A histidine at the end of a helix sits in the middle of this site on Immunity protein 35, between an acidic loop and a partly hydrophobic second helix. The binder is an antibody Fv. All structures and binding effects described here are predicted by computer, and none has been measured.

The target: MSKLVKSAAELIAMARAELKAHDSDCPDGIEITILRNEGSWEFRTSADQATIARPGYPECVAMIVQIGDHLSKQYDVKD

The starting antibody: VH: EVQLVESGAEVKKPGSSVKVSCKASGGTSGIPTNSWVRQAPGQGLEWMGRIKPVVGSTRYAQKFQGRVTITADESTSTAYMELSSLRSEDTAVYYCARFVLDYGDRPLAYWGQGTTVTVSS VL: QSALTQPASVSGSLGQSVTISCTGTSSDMKDDGDVSWYQQHPGKAPNLMIYDSTRASGVSNRFSGSKSGNTASLTISGLQAEDEADYYCSSRNSNNLRVFGGGTKLTVL

Predicted starting complex, target first:
Amino acid sequence: MSKLVKSAAELIAMARAELKAHDSDCPDGIEITILRNEGSWEFRTSADQATIARPGYPECVAMIVQIGDHLSKQYDVKD
Amino acid sequence: EVQLVESGAEVKKPGSSVKVSCKASGGTSGIPTNSWVRQAPGQGLEWMGRIKPVVGSTRYAQKFQGRVTITADESTSTAYMELSSLRSEDTAVYYCARFVLDYGDRPLAYWGQGTTVTVSS
Amino acid sequence: QSALTQPASVSGSLGQSVTISCTGTSSDMKDDGDVSWYQQHPGKAPNLMIYDSTRASGVSNRFSGSKSGNTASLTISGLQAEDEADYYCSSRNSNNLRVFGGGTKLTVL
Repeated sequence: MSKLVKSAAELIAMARAELKAHDSDCPDGIEITILRNEGSWEFRTSADQATIARPGYPECVAMIVQIGDHLSKQYDVKD
Repeated sequence: EVQLVESGAEVKKPGSSVKVSCKASGGTSGIPTNSWVRQAPGQGLEWMGRIKPVVGSTRYAQKFQGRVTITADESTSTAYMELSSLRSEDTAVYYCARFVLDYGDRPLAYWGQGTTVTVSS
Repeated sequence: QSALTQPASVSGSLGQSVTISCTGTSSDMKDDGDVSWYQQHPGKAPNLMIYDSTRASGVSNRFSGSKSGNTASLTISGLQAEDEADYYCSSRNSNNLRVFGGGTKLTVL
């Protein structure tokens, strides 16, 4: 199985574009980073308490997880 | 490739409801968002709402809030749009659409063939 | 009335370029670059042409999109007869709901 390789910045930009395209109610201030696992990777989110308390935050995080599950099947991340 | 097939044409009386289905078939590798757009005869496109089936989240245009309900049945890959308290101005073609994550950098949108709903006395 | 303003019609000759504008208020067209363009031929479902200045899969490079402030533009170069259609812009408003422009009929002379 041959996967295309993308930078972390590219994958994060793809995730943000996908959230926008799906009309997600993501609050500003959610940071997205890549966490490498043995043989794969996943998105990791962080935000301050004010952002976490906003409507739409739980749905937004759930969407980021699902986008990451999808992208990790298609792409590897380069260092 | 995703194919969206909508239910057949409907003729309805004012005050009744209509429920249009939209079945997705074919291989899909994206995260779905199912949207509904209508078009009255000779008029432009009008966004009604959407559902994100995996998380169950819905949003509706303010004009339709209280009259529209969008649902999804993931076991059959089918989304539904129900519009209640029908009026003659609800006569339109009702389209479902799906936006998916683009493996090749480019966005993809799939549209159903449209369902004609006619509201007349 | 449509939340986004488009000219009702535009025309151009074969081989020329035409630009279709789409203007909203700041509440109807957010600054984050989320404008889409759809082409619709008579009796057919709409077809996505441009999303956020990126051409959709299979769309000719004769189509390009741009946005400046609250005005988005669709430019079609090298006009062909098949480009004759209705064109709609779409954006998200300040409530994160989709809105469409009123549509523009493109006539190829």

Numbering runs sequentially along each chain rather than following an antibody scheme. The histidine, target His22, starts out hydrogen-bonded to heavy-chain Ile31, Thr33 and Lys52. Each trial mutates the baseline, the best design so far, and is judged against it.

## Light-chain N96D/R98K

Light-chain Asn96 hydrogen-bonds to target Asp25, and light-chain Arg98 forms a salt bridge with target Asp23. What does N96D/R98K do in this CDR-L3 loop?

It is expected to hurt and is dropped. No reliable structure emerges, though a new negative charge beside two target aspartates plausibly causes repulsion.

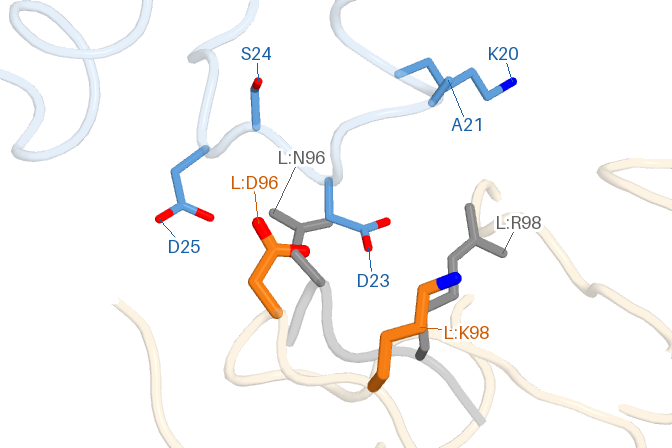
Light-chain N96D/R98K, with old side chains gray, new ones orange and target residues, including Asp23 and Asp25, blue. Each close-up shows one of several predicted models, with close polar atoms joined by dashes; some don't hold up in repeat predictions, and the text doesn't count them.

## Heavy-chain Y103F

In CDR-H3, heavy-chain Tyr103 rests against target His70 and makes a backbone hydrogen bond with target Tyr75. What if Y103F removes its hydroxyl?

The mutation is expected to help and joins the baseline. The ring gives up that bond but now lies among target Met14, Glu18, His70 and Leu71. Without a polar tip, it probably settles more easily into this largely hydrophobic patch.

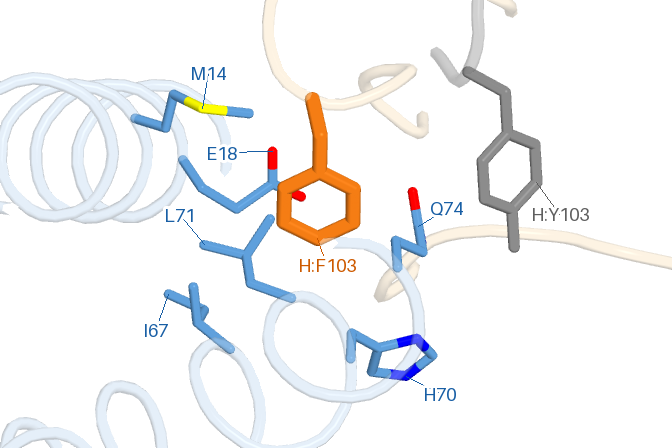
Heavy-chain Y103F near target Met14, His70 and Leu71, with the old binder overlaid on the new pose.

## Heavy-chain L101F, light-chain D34Y

Heavy-chain Leu101 touches target Glu18 and Ala21, while light-chain Asp34 in CDR-L1 pairs with target Lys20. How do two aromatic replacements, L101F/D34Y, fare?

Together they are expected to help, so both stay. Heavy-chain Phe101 covers target Ala21 and His22, and light-chain Tyr34 lies against target Lys20. Broad ring surfaces may outweigh the lost salt bridge, although neither mutation can be credited alone.

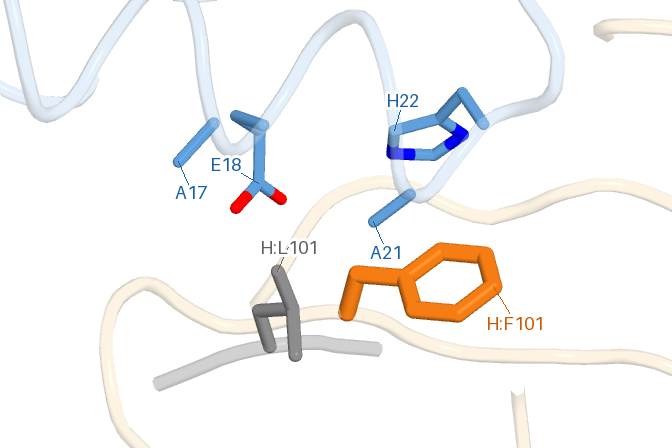
Heavy-chain L101F beside target Glu18, Ala21 and His22.

## Heavy-chain G30H, light-chain R92Y

Heavy-chain Gly30 in CDR-H1 only grazes target His70, and light-chain Arg92 forms a salt bridge with target Asp23. What comes of G30H/R92Y?

This pair is expected to hurt badly and is discarded. The complex cannot be modelled with confidence, so no contacts explain why.

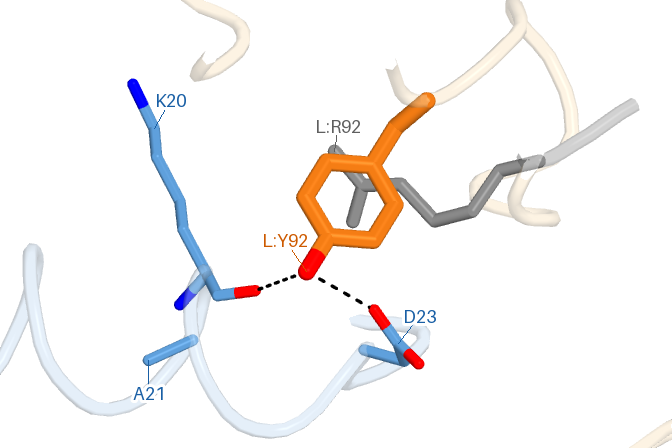
Light-chain R92Y near target Lys20, Ala21 and Asp23.

## Heavy-chain G30L/S57H

Heavy-chain Ser57 in CDR-H2 hydrogen-bonds to target Glu59. What happens when G30L/S57H replaces both it and the glycine bordering target His70?

The change is expected to hurt, and the baseline stands. The leucine finds no lasting partner, while the histidine touches target Glu59 without the hydrogen bond. A polar interaction seems to have been traded for unproductive bulk.

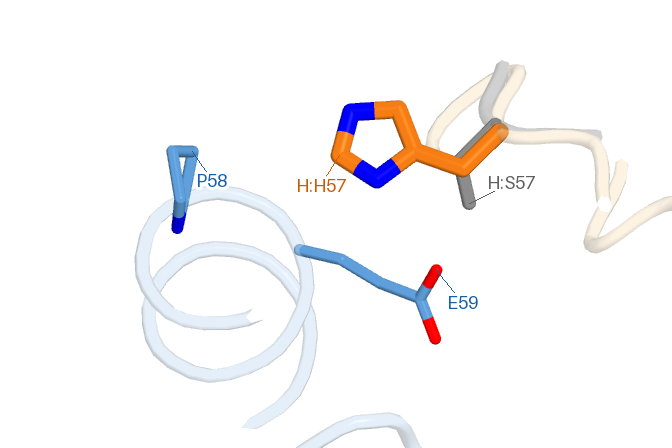
Heavy-chain S57H beside target Pro58 and Glu59.

## Heavy-chain K52I/F103Y

Heavy-chain Lys52 bonds to the target's His22 backbone, pairs with its Glu59 and touches its Met63. Heavy-chain Phe103 occupies the hydrophobic patch. Does K52I/F103Y shift the balance?

Little difference is expected, and neither mutation is kept. The isoleucine retains contact with target His22 and Met63 but loses the polar bonds, while the tyrosine moves to target Gln74 and Tyr75. Since this undoes an earlier gain, the two effects may offset each other.

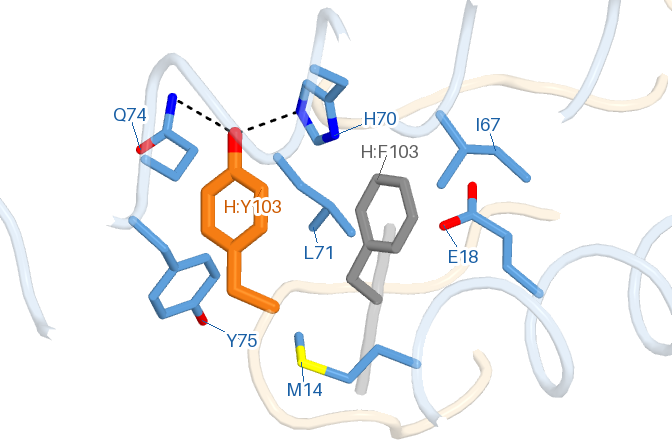
Heavy-chain F103Y with target His70, Leu71, Gln74 and Tyr75.

## Heavy-chain R59Q, light-chain Y34R

Heavy-chain Arg59 forms a salt bridge with target Asp25, and light-chain Tyr34 leans on target Lys20. What if R59Q/Y34R moves a positive charge from one chain to the other?

That is expected to hurt severely, so the baseline holds. There is no dependable structure, but removing the salt bridge and placing arginine near a lysine are both possible causes.

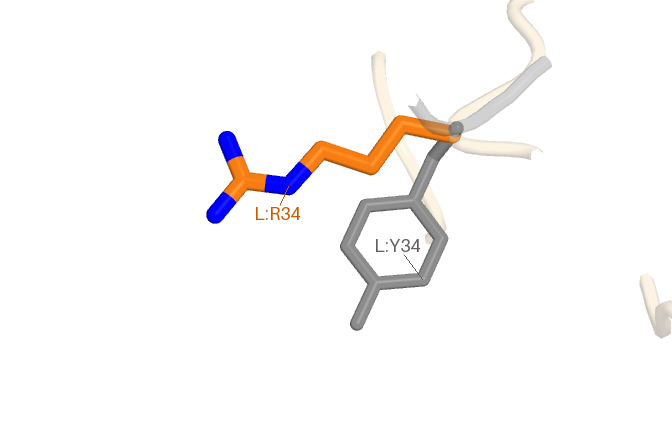
Light-chain Y34R, with the old binder overlaid on the new pose and no target residue near enough to draw.

## Light-chain R92L/N96F

Light-chain Arg92 pairs with target Asp23, whose backbone now hydrogen-bonds to light-chain Asn96. How does the acidic loop take the nonpolar pair R92L/N96F?

These mutations are expected to help greatly, and both enter the baseline. The leucine sits against target Asp23, the phenylalanine spans target Ser24 and Asp25, and light-chain Tyr51 gains a hydrogen bond to target Asp23. Shape may matter more here than another charge, since light-chain Arg98 and heavy-chain Arg59 still partner the two aspartates.

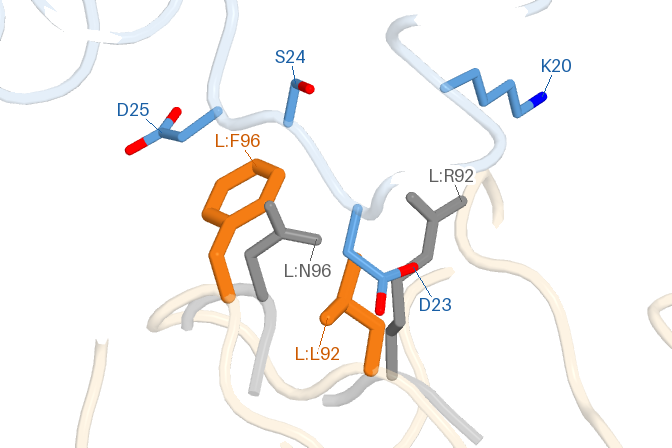
Light-chain R92L/N96F along target Asp23, Ser24 and Asp25.

## Heavy-chain I31F/F103M

Heavy-chain Ile31 touches target Ile67 and makes a backbone hydrogen bond with target His22. Heavy-chain Phe103 contacts target Met14, Glu18, Ile67, His70 and Leu71. Where does I31F/F103M lead?

It is expected to hurt considerably and is set aside. The new ring adds contact with target His22 and Gln66, but the methionine misses target Met14 and Ile67 and loses a backbone bond to target Glu18. Light-chain hydrogen bonds to target Lys20 and Ala21 also vanish, suggesting a wider disturbance.

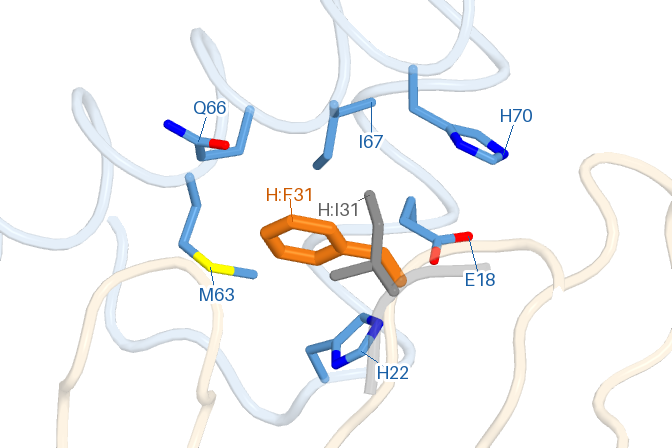
Heavy-chain I31F among target His22, Gln66 and Ile67.

## Heavy-chain V54Y, light-chain R98N

Heavy-chain Val54 meets target Gln66, while light-chain Arg98 balances the charge of target Asp23. What is the effect of V54Y/R98N?

The pair is expected to hurt sharply and goes no further. No trustworthy arrangement is found. Asparagine cannot supply the salt bridge, and tyrosine might crowd the helix, but both explanations are conjecture.

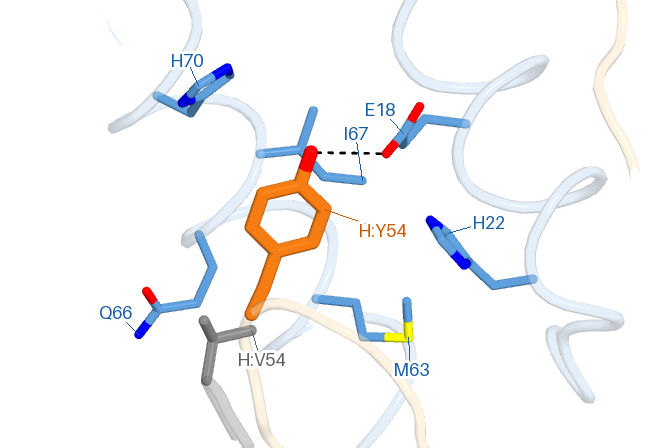
Heavy-chain V54Y near target Met63, Gln66 and Ile67.

## Heavy-chain I31Y/K52Q

Heavy-chain Ile31 and Lys52 both hydrogen-bond to target His22, and the lysine also reaches target Ser24, Glu59 and Met63. What follows from I31Y/K52Q?

Changing both is expected to hurt a great deal, leaving the baseline in place. The tyrosine touches only target His70 and the glutamine only target Met63. Heavy-chain Phe101 also loses target His22, so a loosened hold on that histidine is a likely cause.

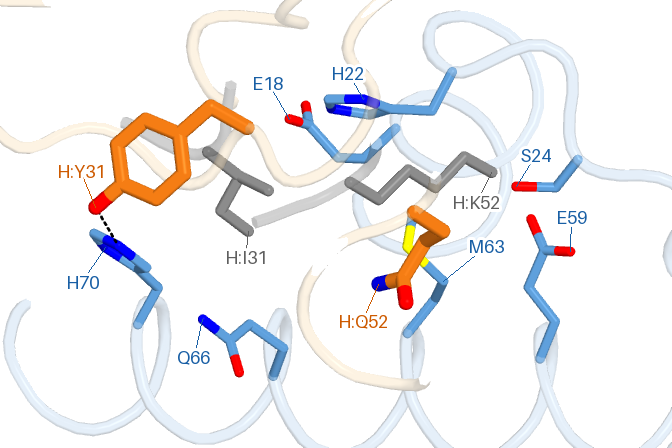
Heavy-chain I31Y/K52Q around target His22, Glu59, Met63 and His70.

## Heavy-chain K52H, light-chain Y34Q

Heavy-chain Lys52 links target His22, Ser24 and Glu59, and light-chain Tyr34 covers target Lys20 and Ala21. How does K52H/Y34Q compare?

It is expected to hurt and is not adopted. The new histidine hydrogen-bonds to target Glu59 but not to target His22 or Ser24. The glutamine bonds to the target's Lys20 backbone and Asp23, apparently too little to replace what the lysine and ring provide.

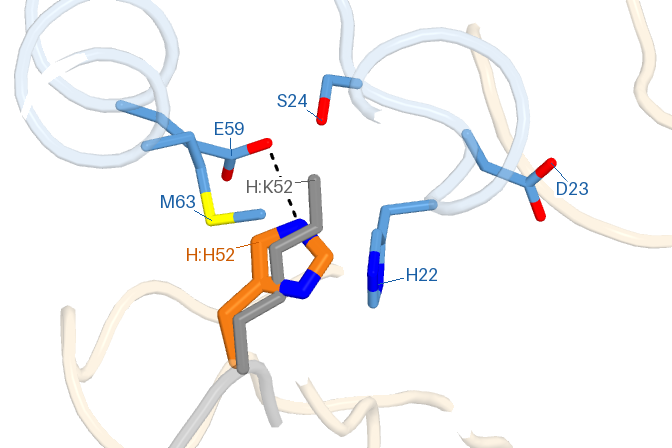
Heavy-chain K52H with target His22, Ser24, Glu59 and Met63.

## Light-chain F96Y

Light-chain Phe96 lies across target Ser24 and Asp25. Does adding a hydroxyl through F96Y matter?

It is expected neither to help nor to hurt, so phenylalanine stays. Tyrosine covers the same residues, which suggests that the ring does the work.

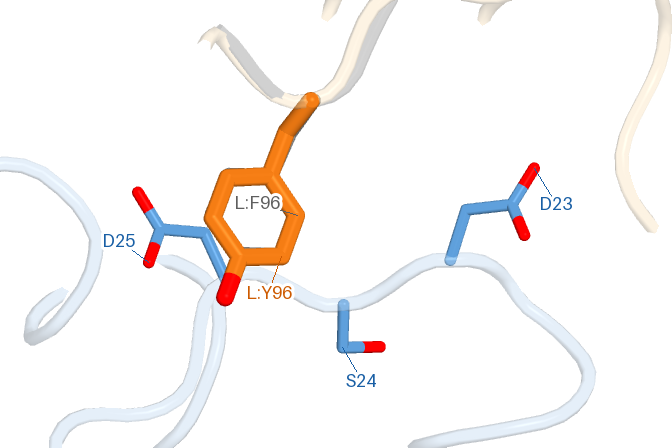
Light-chain F96Y beside target Asp23, Ser24 and Asp25.

## Heavy-chain K52H/S57N

Heavy-chain Lys52 and Ser57 share target Glu59, through a salt bridge and a hydrogen bond respectively. What if K52H/S57N replaces both?

The combination is expected to hurt substantially and is dropped. The asparagine preserves the hydrogen bond, and the histidine still bonds to the target's His22 backbone, but it leaves target Glu59 and Ser24. That shorter reach may contribute, though heavy-chain Arg59 picks up target Glu59, and the contacts do not fully explain so large a loss.

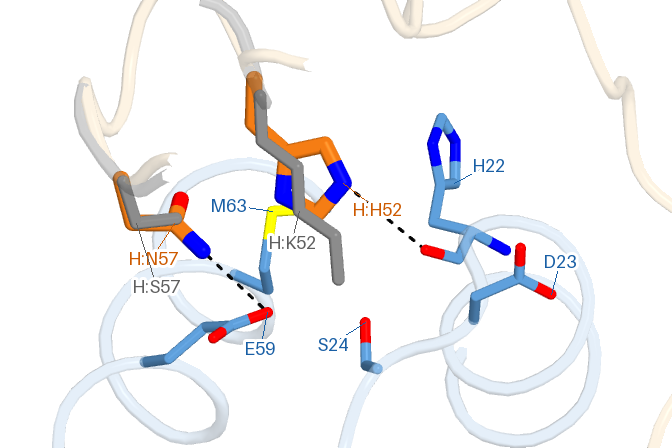
Heavy-chain K52H/S57N near target His22, Ser24 and Glu59.

## Heavy-chain K52I, light-chain Y34P

Heavy-chain Lys52 makes polar bonds to target His22, Ser24 and Glu59, while light-chain Tyr34 rests on target Lys20 and Ala21. What does K52I/Y34P bring?

This trial is expected to hurt, and the baseline is unchanged. The isoleucine touches target His22 and Met63, and the proline only target Lys20. Light-chain Asp32 loses its backbone bond to that lysine, and heavy-chain Arg59 switches from target Asp25 to Glu59. Because K52I was tolerated in another pairing, proline distorting CDR-L1 is a reasonable suspicion.

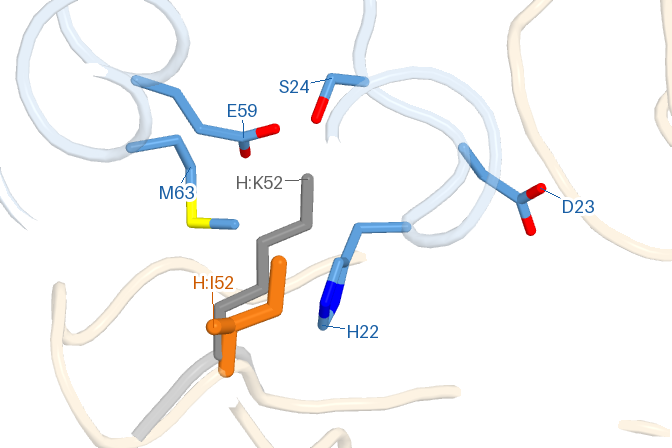
Heavy-chain K52I beside target His22, Glu59 and Met63.

## What the target wants

The best design combines heavy-chain L101F/Y103F with light-chain D34Y/R92L/N96F and is predicted to bind far better than the starting antibody.

Its sequence: VH: EVQLVESGAEVKKPGSSVKVSCKASGGTSGIPTNSWVRQAPGQGLEWMGRIKPVVGSTRYAQKFQGRVTITADESTSTAYMELSSLRSEDTAVYYCARFVFDFGDRPLAYWGQGTTVTVSS VL: QSALTQPASVSGSLGQSVTISCTGTSSDMKDDGYVSWYQQHPGKAPNLMIYDSTRASGVSNRFSGSKSGNTASLTISGLQAEDEADYYCSSLNSNFLRVFGGGTKLTVL

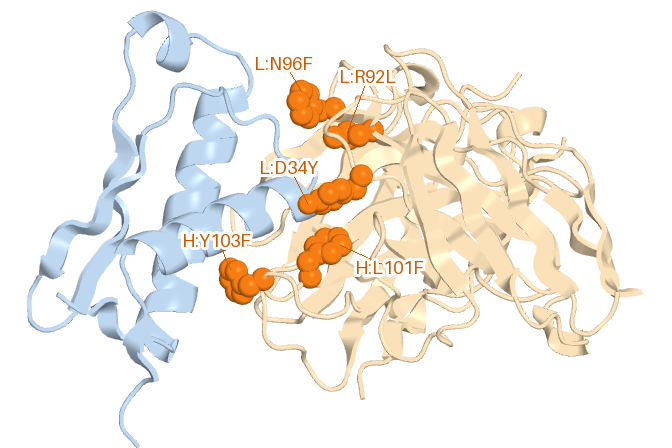
The final complex, with the target pale blue, the binder pale orange and mutated side chains as orange spheres.

The predictions favor aromatic rings around a preserved polar network. The clearest case is phenylalanine at heavy-chain 103, against target Met14, Ile67 and Leu71. Paired mutations support rings at heavy-chain 101 and light-chain 34, covering target Lys20 to His22. They also support leucine at light-chain 92 with a ring at light-chain 96, where phenylalanine and tyrosine do about equally well.

In the favored network, heavy-chain Ile31, Thr33 and Lys52 hold target His22, heavy-chain Ser57 bonds to target Glu59, and light-chain Arg98 and heavy-chain Arg59 pair with the loop's aspartates. The lysine may be replaceable, since isoleucine is tolerated there in one combination.

The warnings all come from paired mutations, so blame is uncertain. Still, the predictions argue against adding negative charge beside the acidic loop, replacing either of those two arginines, giving up the ring at light-chain 34, or enlarging heavy-chain positions 30, 31, 54 and 57.